# Fitting a minibinder to a muconolactone isomerase domain

A phenylalanine on a loop of the target offers its ring to one of the binder's helices. The target is a muconolactone isomerase domain-containing protein from Bacteroidota, and its partner is a 73-residue minibinder.

Target sequence: MNRIAVLITMHFDNSKGNFEELRQKEMAHIMNWKENELLDGFFIKSDKDGAMIIFKNIPLQDVVKKVEALPFYPYMQEVRYLNFDKIF

Starting binder: SPPERREAEREVVGNDITVRFPPPPEEERADPREARRRYIRALGLLGYDVALAAGVPREEAERRLEDFLRRAQ

Co-folded model of the target and the binder:
């Protein structure tokens, strides 16, 4: 079973956003993906500098487009798209 | 408004993609401690909102948020 893990870190020195408004919109994207059975996990990094999103049932080019549409995308430092085969 | 997006560097190794953005110029940076505090709070609250919407009981979602924020600097 194919999975795409998106590992995200953020620039802490990008402080210009209204994060409260952006957070509400970010949640709407994430919940839409969950409702459409596209998510296999959503994690906040323990170092508090990013997140991991695991996608299922969706090709890589579409994952990239969805991540680029996130309200938090302008504040990201690094985004890694990693392809996995889920064993269990 | 969102910050001006600077050119990203893109690396492909096999099927894996890495996209990296340079930091903003020093003269445009906010106070790093204040920015970090605000950002950690935003991430914690995002996790809390998503947990509630996914059906996590409110008391557990609050516990996770409190623990997350307590471990922050």
């Amino acid at each position: 079973m194919n999975r795409i893990a998106v590992l995200i870190t953020m620039h802490f020195d990008n402080s210009k956003g209204n994060f409260e408004e952006l957070r509400q919109k970010e949640m709407a994207h994430i919940m839409n993906w969950k409702e459409n059975e596209l998510l296999d996990g959503f994690f906040i990094k323990s170092d508090k500098d990013g997140a991991m999103i695991i996608f299922k049932n969706i090709p890589l080019q579409d994952v990239v487009k969805k991540v680029e549409a996130l309200p938090f995308y302008p504040y990201m430092q690094e985004v890694r798209y990693l392809n996995f085969d889920k064993i269990f | 408004s969102p910050p001006e997006r600077r050119e990203a560097e893109r690396e492909v190794v096999g099927n894996d993609i890495t996209v990296r953005f340079p930091p903003p110029p020093e003269e445009e940076r906010a106070d790093p401690r204040e920015a970090r505090r605000r950002y950690i709070r935003a991430l914690g609250l995002l996790g809390y909102d998503v947990a509630l919407a996914a059906g996590v009981p409110r008391e557990e979602a609050e516990r996770r948020l409190e623990d997350f924020l307590r471990r922050a600097q």

That phenylalanine is target Phe12. The binder's first helix runs past it toward target Arg23 and Met27, its second helix meets target Ile44, and its second strand pairs with target residues 77 to 81.

Each step edits the best design so far, called the parent, and only an improvement replaces it. Every structure and outcome here is a computed estimate, presumably sensible but never measured.

## The first helix and the loop leading into it

Step 1 makes A35L in the binder's first helix, where Ala35 only grazes target Phe12 and Asp13. In this variant, the binder's predicted hold on the target is weaker. Leucine reaches target Phe12, Asp13, Asn14 and Phe19, but binder Pro22 and Pro23 lose touch with target His11. The added bulk may shift the neighboring loops.

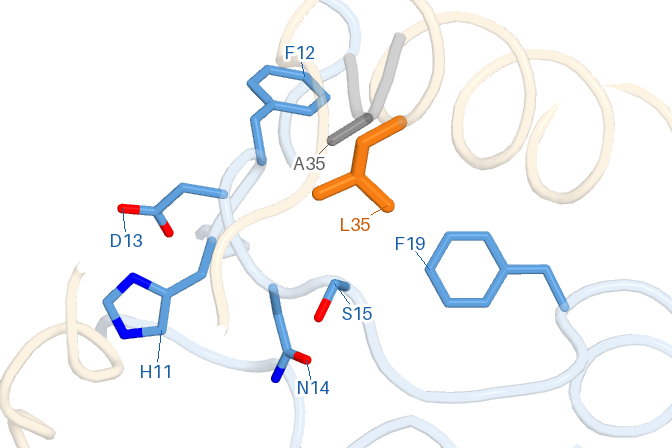
A35L beside target Phe12, Asp13, Asn14 and Phe19, with the old side chain gray, the new one orange and target residues blue. In every panel, a dashed line is a polar contact in that particular model; the description keeps to bonds found in a majority of the models.

Step 2 makes L43V in the same helix, where Leu43 lightly touches target Ile44, Lys48, Asp49, Gly50 and Phe72. With L43V, the modelled association seems to hold, and the parent stays. Valine settles against target Ile44, and contacts gained and lost elsewhere may cancel out.

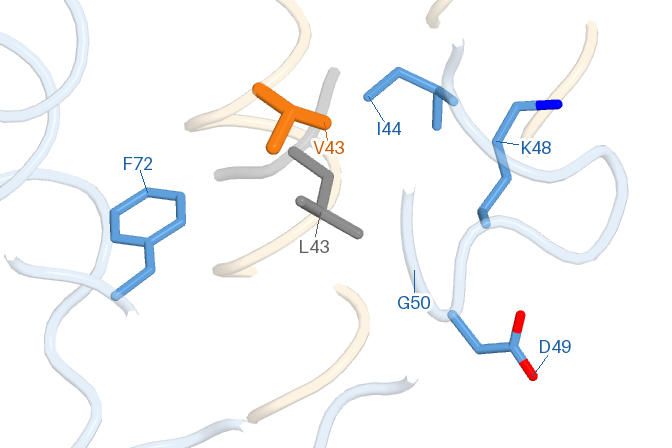
L43V among target Ile44, Lys48, Asp49, Gly50 and Phe72.

Step 3 pairs P24H and A30L in the binder's long loop. Pro24 rests on target Asp13 and Asn14, and Ala30 on target Ser15. With these edits, predicted binding improves, and both enter the parent. His24 contacts target His11 and Asn14 and hydrogen-bonds to the backbone of target Pro74, while Leu30 stays on Ser15. Histidine offers a hydrogen-bond donor that proline lacks, but either edit could be responsible.

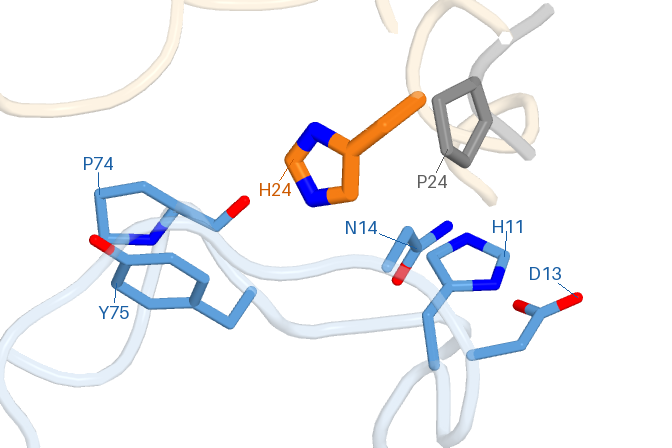
P24H near target His11, Asp13, Asn14 and Pro74.

Step 4 combines R10M and P23Y. Arg10, on the binder's first strand, forms a salt bridge with target Glu68, and loop residue Pro23 brushes target His11. The pair, when placed in the parent, seems strongly unfavorable to predicted binding. No reliable arrangement of the complex emerges, so the lost charge and the altered loop both remain suspects.

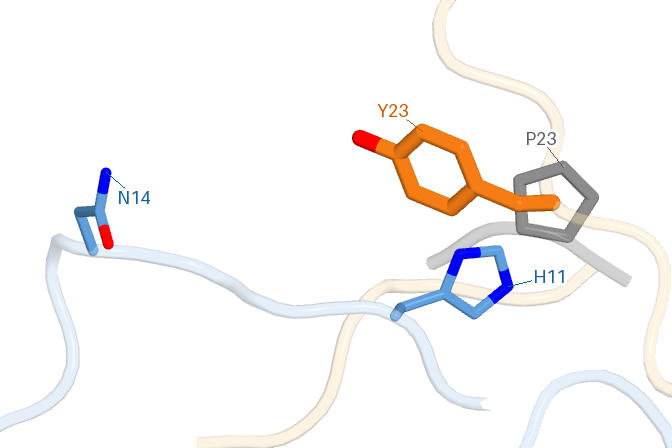
P23Y with target His11 and Asn14.

Step 5 makes P23T alone, replacing the same proline beside target His11. It yields a binder predicted to grip the target far less firmly than the parent. Threonine finds no lasting contact, and binder Pro22 loses its backbone hydrogen bond to target His11. Proline restricts backbone rotation, so Pro23 probably matters more for shaping the loop than for touching the target.

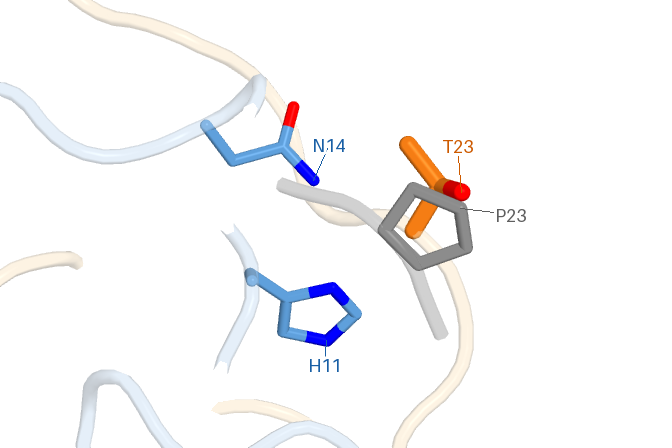
P23T with target His11 and Asn14.

Step 6 makes P22T and P23Q, replacing the proline whose backbone bonds to target His11 and the one that skims it. In this variant, the binder's computed hold is much weaker. Neither new residue keeps a stable contact, and binder Phe21 also loses its bond to target His11. A loosened loop is again plausible.

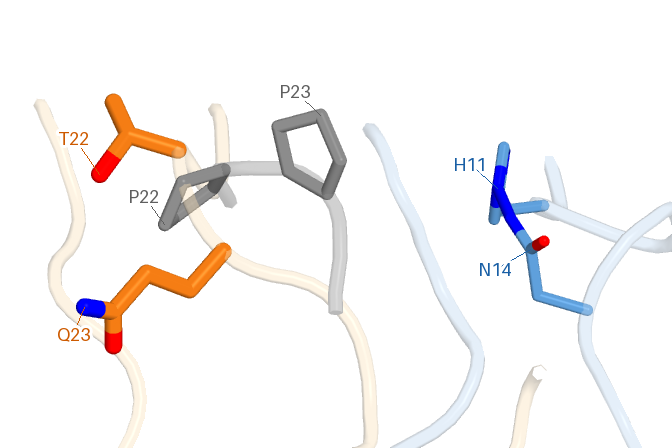
P22T and P23Q with target His11 and Asn14.

## The paired strand, the helix face and the loops

Step 7 combines D16I and D49Y. Binder Asp16, on the paired strand, touches target Leu82 and hydrogen-bonds to the backbone of Asn83. Binder Asp49, on the first helix, forms a salt bridge with target Arg23 and touches Met27. With these edits, the predicted association seems to deteriorate. Isoleucine still meets target Leu82, and tyrosine lies against target Arg23 and Met27, but the hydrogen bond and salt bridge are gone. Either loss could explain the decline.

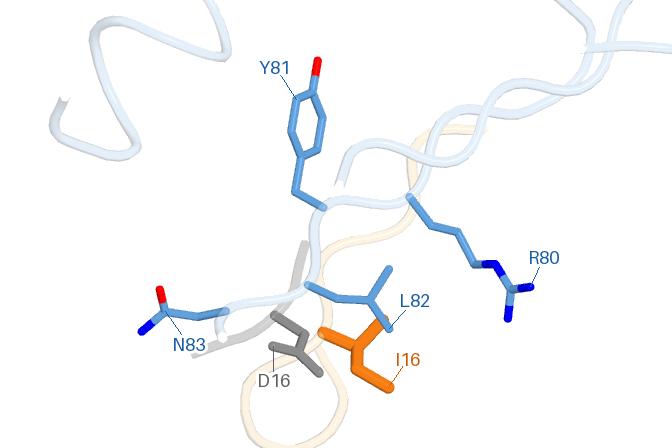
D16I alongside target Arg80, Tyr81, Leu82 and Asn83.

Step 8 makes D16W and P23T, changing the aspartate beside target Leu82 and Asn83 and the proline near target His11. With this pair, predicted binding weakens sharply. The binder cannot be placed with confidence. Because P23T is already very costly alone, the result says little about tryptophan.

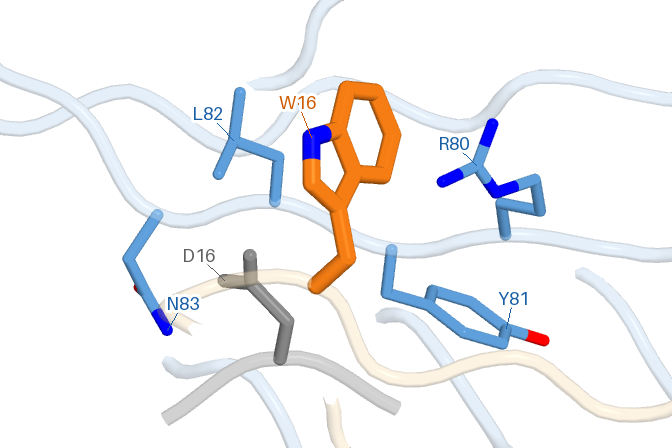
D16W alongside target Arg80, Tyr81, Leu82 and Asn83.

Step 9 makes D49M, replacing the binder aspartate that meets target Arg23 and Met27. This edit seems highly unfavorable to computed binding, and it leaves no trustworthy structure to inspect. A neutral side chain cannot balance the arginine's charge, which suggests that the salt bridge matters. The milder decline in step 7 might reflect partial compensation by tyrosine's ring.

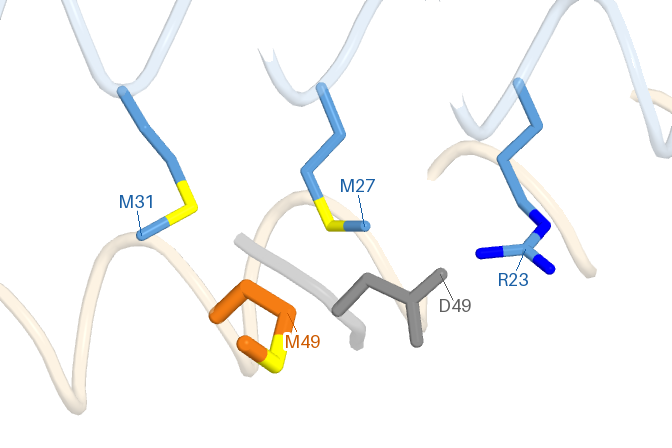
D49M facing target Arg23, Met27 and Met31.

Step 10 pairs N15I with P23N. Binder Asn15, just before the paired strand, touches target Asn83 and bonds to it through its own backbone, while Pro23 skims target His11. The edits yield a binder expected to grip far less firmly than the parent. Ile15 keeps both interactions and Asn23 hydrogen-bonds to target His11, yet binder Pro22 loses its own bond there. Given step 5, the missing proline is the likelier cause.

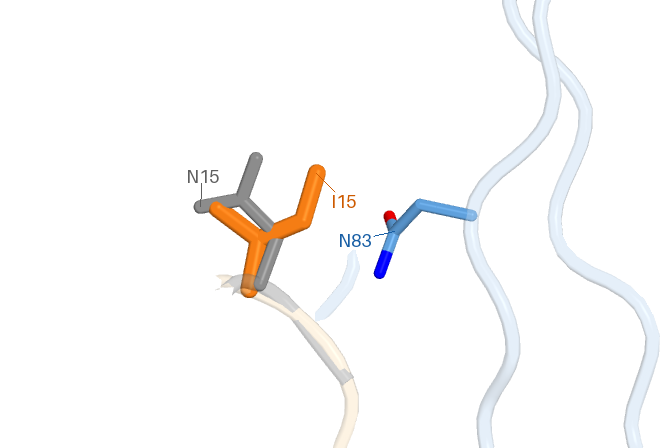
N15I next to target Asn83.

Step 11 makes R29A in the long loop, where Arg29 now has only a glancing contact with target Asp13. In the R29A variant, the binder's predicted hold is weaker. Alanine has no consistent partner, and binder Pro22, His24 and Glu28 lose contacts with target His11, Asn14 and Lys16, respectively. The arginine may help position the surrounding loop.

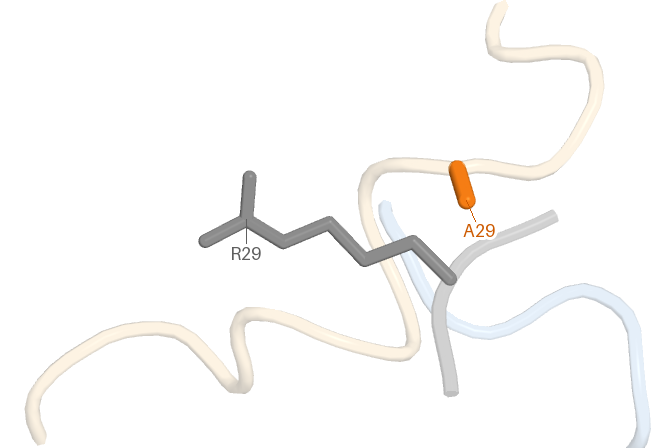
R29A, with the old binder laid onto the new pose and no target residue close enough to draw.

## The helices near target Ile44 and Phe12

Step 12 makes F68Y in the second helix, where Phe68 rests against target Ile44 and Lys48. With F68Y, the modelled association seems to improve, and the edit joins the parent. Tyrosine keeps the Ile44 contact, while binder Arg71 leaves the positive charge of target Lys48 and hydrogen-bonds to the backbone of target Ser46. The benefit may therefore be indirect, through reduced repulsion.

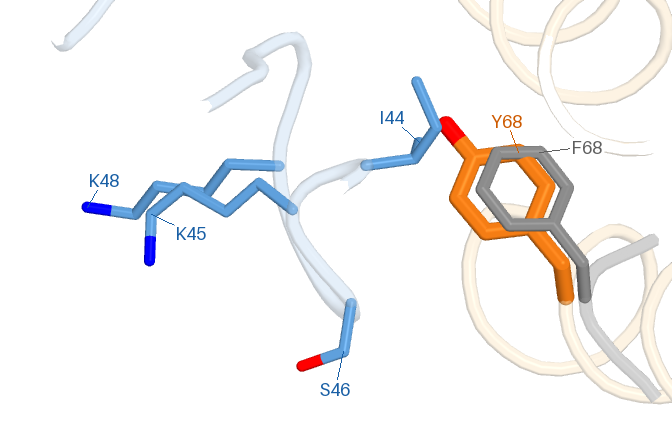
F68Y beside target Ile44, Lys45, Ser46 and Lys48.

Step 13 combines E4S and Y39T. Glu4, in the binder's opening loop, has no regular target partner. Tyr39, on the first helix, touches target Met10, His11, Phe12, Phe19 and Tyr75 and bonds to the His11 backbone. With these edits, predicted binding improves greatly, and both are carried forward.

Ser4 also lacks a steady partner, whereas Thr39 touches target Phe12 and hydrogen-bonds to its backbone. Binder residues 21 to 23 lose contacts with target His11, which thus appear dispensable here, and binder Leu30 gains contact with target Asp13. The smaller threonine may let the loops settle together differently, although a contribution from E4S cannot be excluded.

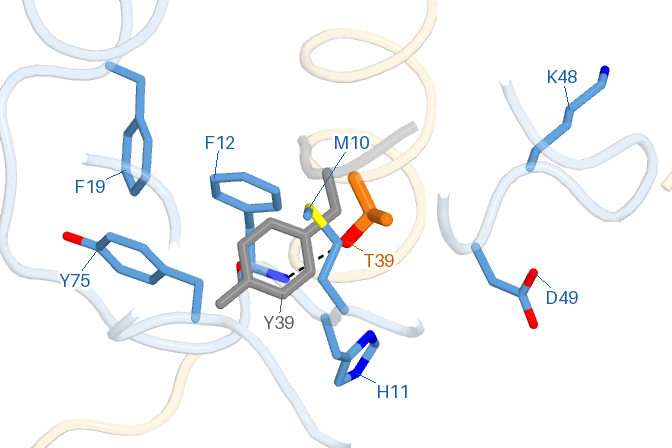
Y39T among target Met10, His11, Phe12, Phe19 and Tyr75.

Step 14 makes G47M and Y68Q. Gly47, on the first helix, just reaches target Ile44. Binder Tyr68 now touches target Ile44 and Lys48 and bonds to the lysine through its own backbone. Placed in the parent, the pair seems unfavorable to predicted binding. Met47 meets Ile44, while Gln68 leaves it, touching Lys48 and bonding to that residue's backbone. Losing the ring may hurt, or methionine may crowd the helix.

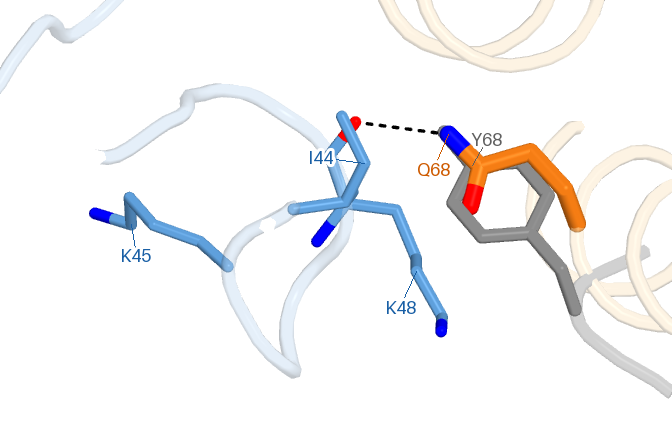
Y68Q beside target Ile44, Lys45 and Lys48.

## The rim, from target Asn14 and Pro74 to Lys48

Step 15 makes H24F, replacing the loop histidine that hydrogen-bonds to target Asn14 and the Pro74 backbone. It yields a binder predicted to grip about as firmly as the parent, which is retained. Phenylalanine lies against target Asp13, Asn14 and Tyr75, so ring packing apparently offsets the lost hydrogen bonds.

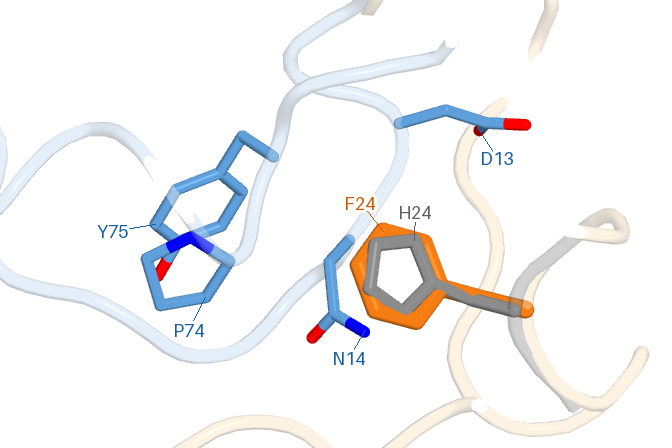
H24F near target Asp13, Asn14, Pro74 and Tyr75.

Step 16 pairs R6F and A54Q. Arg6, in the opening loop, hydrogen-bonds to the backbone of target Pro74 and Met76, and Ala54, on the first helix, touches target Lys34. In this variant, the binder's computed hold is much weaker. Gln54 reaches target Met31 as well as Lys34, but Phe6 finds no stable contact. Its ring cannot donate arginine's hydrogen bonds, a plausible cause that this paired edit cannot establish.

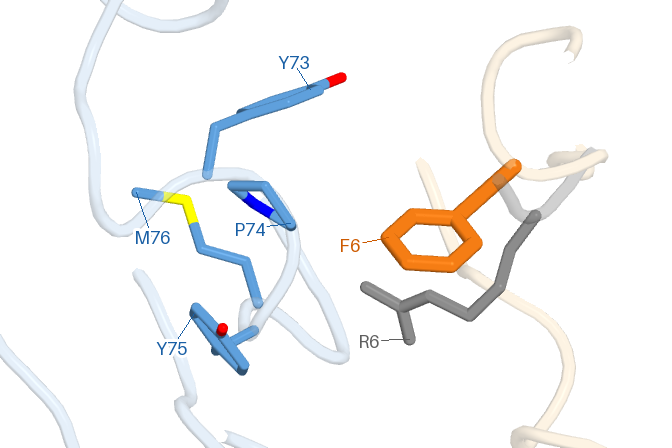
R6F near target Tyr73, Pro74, Tyr75 and Met76.

Step 17 restores two starting residues with L30A and Y68F. Binder Leu30 covers target Asp13, Asn14 and Ser15, while Tyr68 meets target Ile44 and Lys48. With these edits, the predicted association seems to deteriorate. Ala30 keeps only a backbone hydrogen bond with target Asp13, whereas Phe68 makes the same contacts as tyrosine. Lost loop packing may contribute, although step 12 suggests that the hydroxyl matters too.

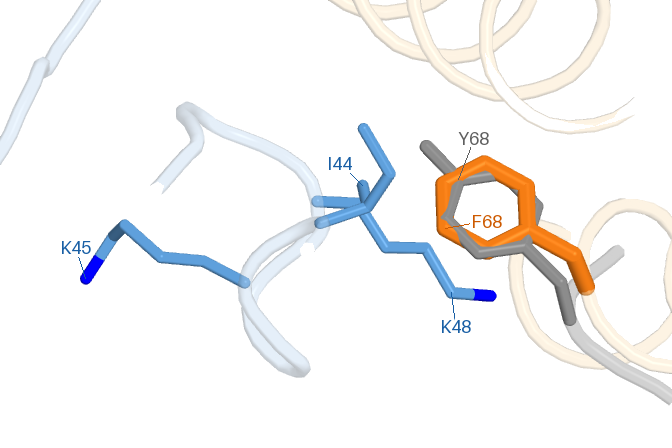
Y68F beside target Ile44, Lys45 and Lys48.

Step 18 combines P3M and I40L. Pro3, in the opening loop, nestles against target Asn14, Pro74 and Tyr75, and Ile40, on the first helix, touches target Lys48. With these edits, modelled binding weakens. Leu40 preserves its contact but Met3 holds none reliably, which hints that the compact proline suits this spot better than a flexible chain.

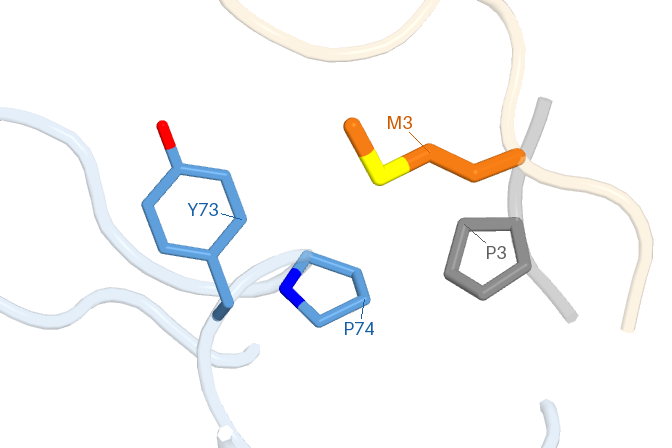
P3M near target Tyr73 and Pro74, with the old binder laid onto the new pose.

Step 19 makes L30T, replacing the leucine that lies across target Asp13, Asn14 and Ser15. The edit seems inconsequential for predicted binding, and the parent stays. Threonine still touches Asp13 and Ser15 and adds a hydrogen bond to the Asp13 backbone, perhaps making up for the lost Asn14 contact.

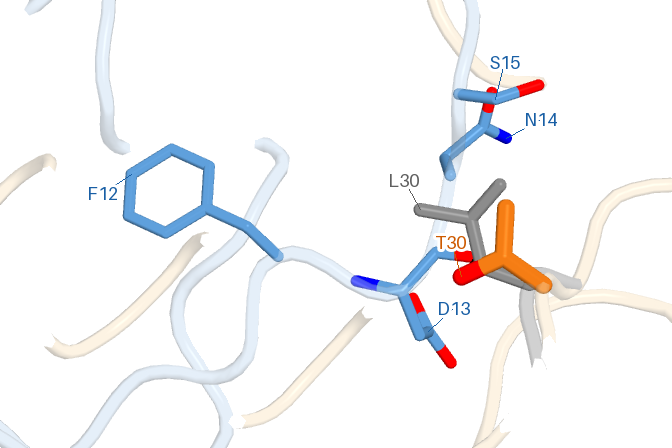
L30T beside target Phe12, Asp13, Asn14 and Ser15.

## The interface as a whole

The best design comes from step 13. It carries E4S, P24H, A30L, Y39T and F68Y, and is predicted to bind far better than the start, with a confidently modelled interface.

Final binder: SPPSRREAEREVVGNDITVRFPPHPEEERLDPREARRRTIRALGLLGYDVALAAGVPREEAERRLEDYLRRAQ

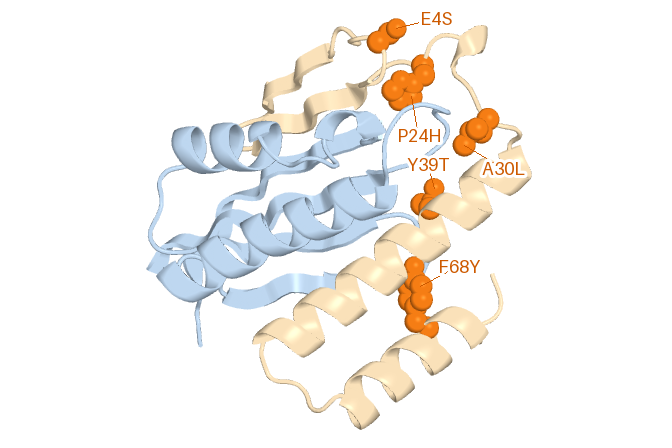
The final complex, with the target pale blue, the binder pale orange and side chains that differ from the start as orange spheres.

The predictions favor a binder that pairs a strand with target residues 77 to 81 and lays hydrophobic Leu46 and Val50 against target Met27, Ile30 and Phe42, although no step tests that core directly. Beside it, they favor aspartate at binder position 49, opposite target Arg23, and tyrosine at 68, against target Ile44. Near target Phe12 they favor a small, polar threonine at binder position 39, judged only together with Ser4.

In the binder's loops, the clearest preference is proline at 23. Arg29 is also favored, as are Pro3 and Arg6 on the weaker evidence of paired edits. Position 24 accepts histidine or phenylalanine, 30 accepts leucine or threonine, and helix position 43 accepts leucine or valine. The predictions discourage replacing Pro23, removing the charge at binder position 49, and enlarging Ala35 to leucine, even when the new side chain adds contacts of its own.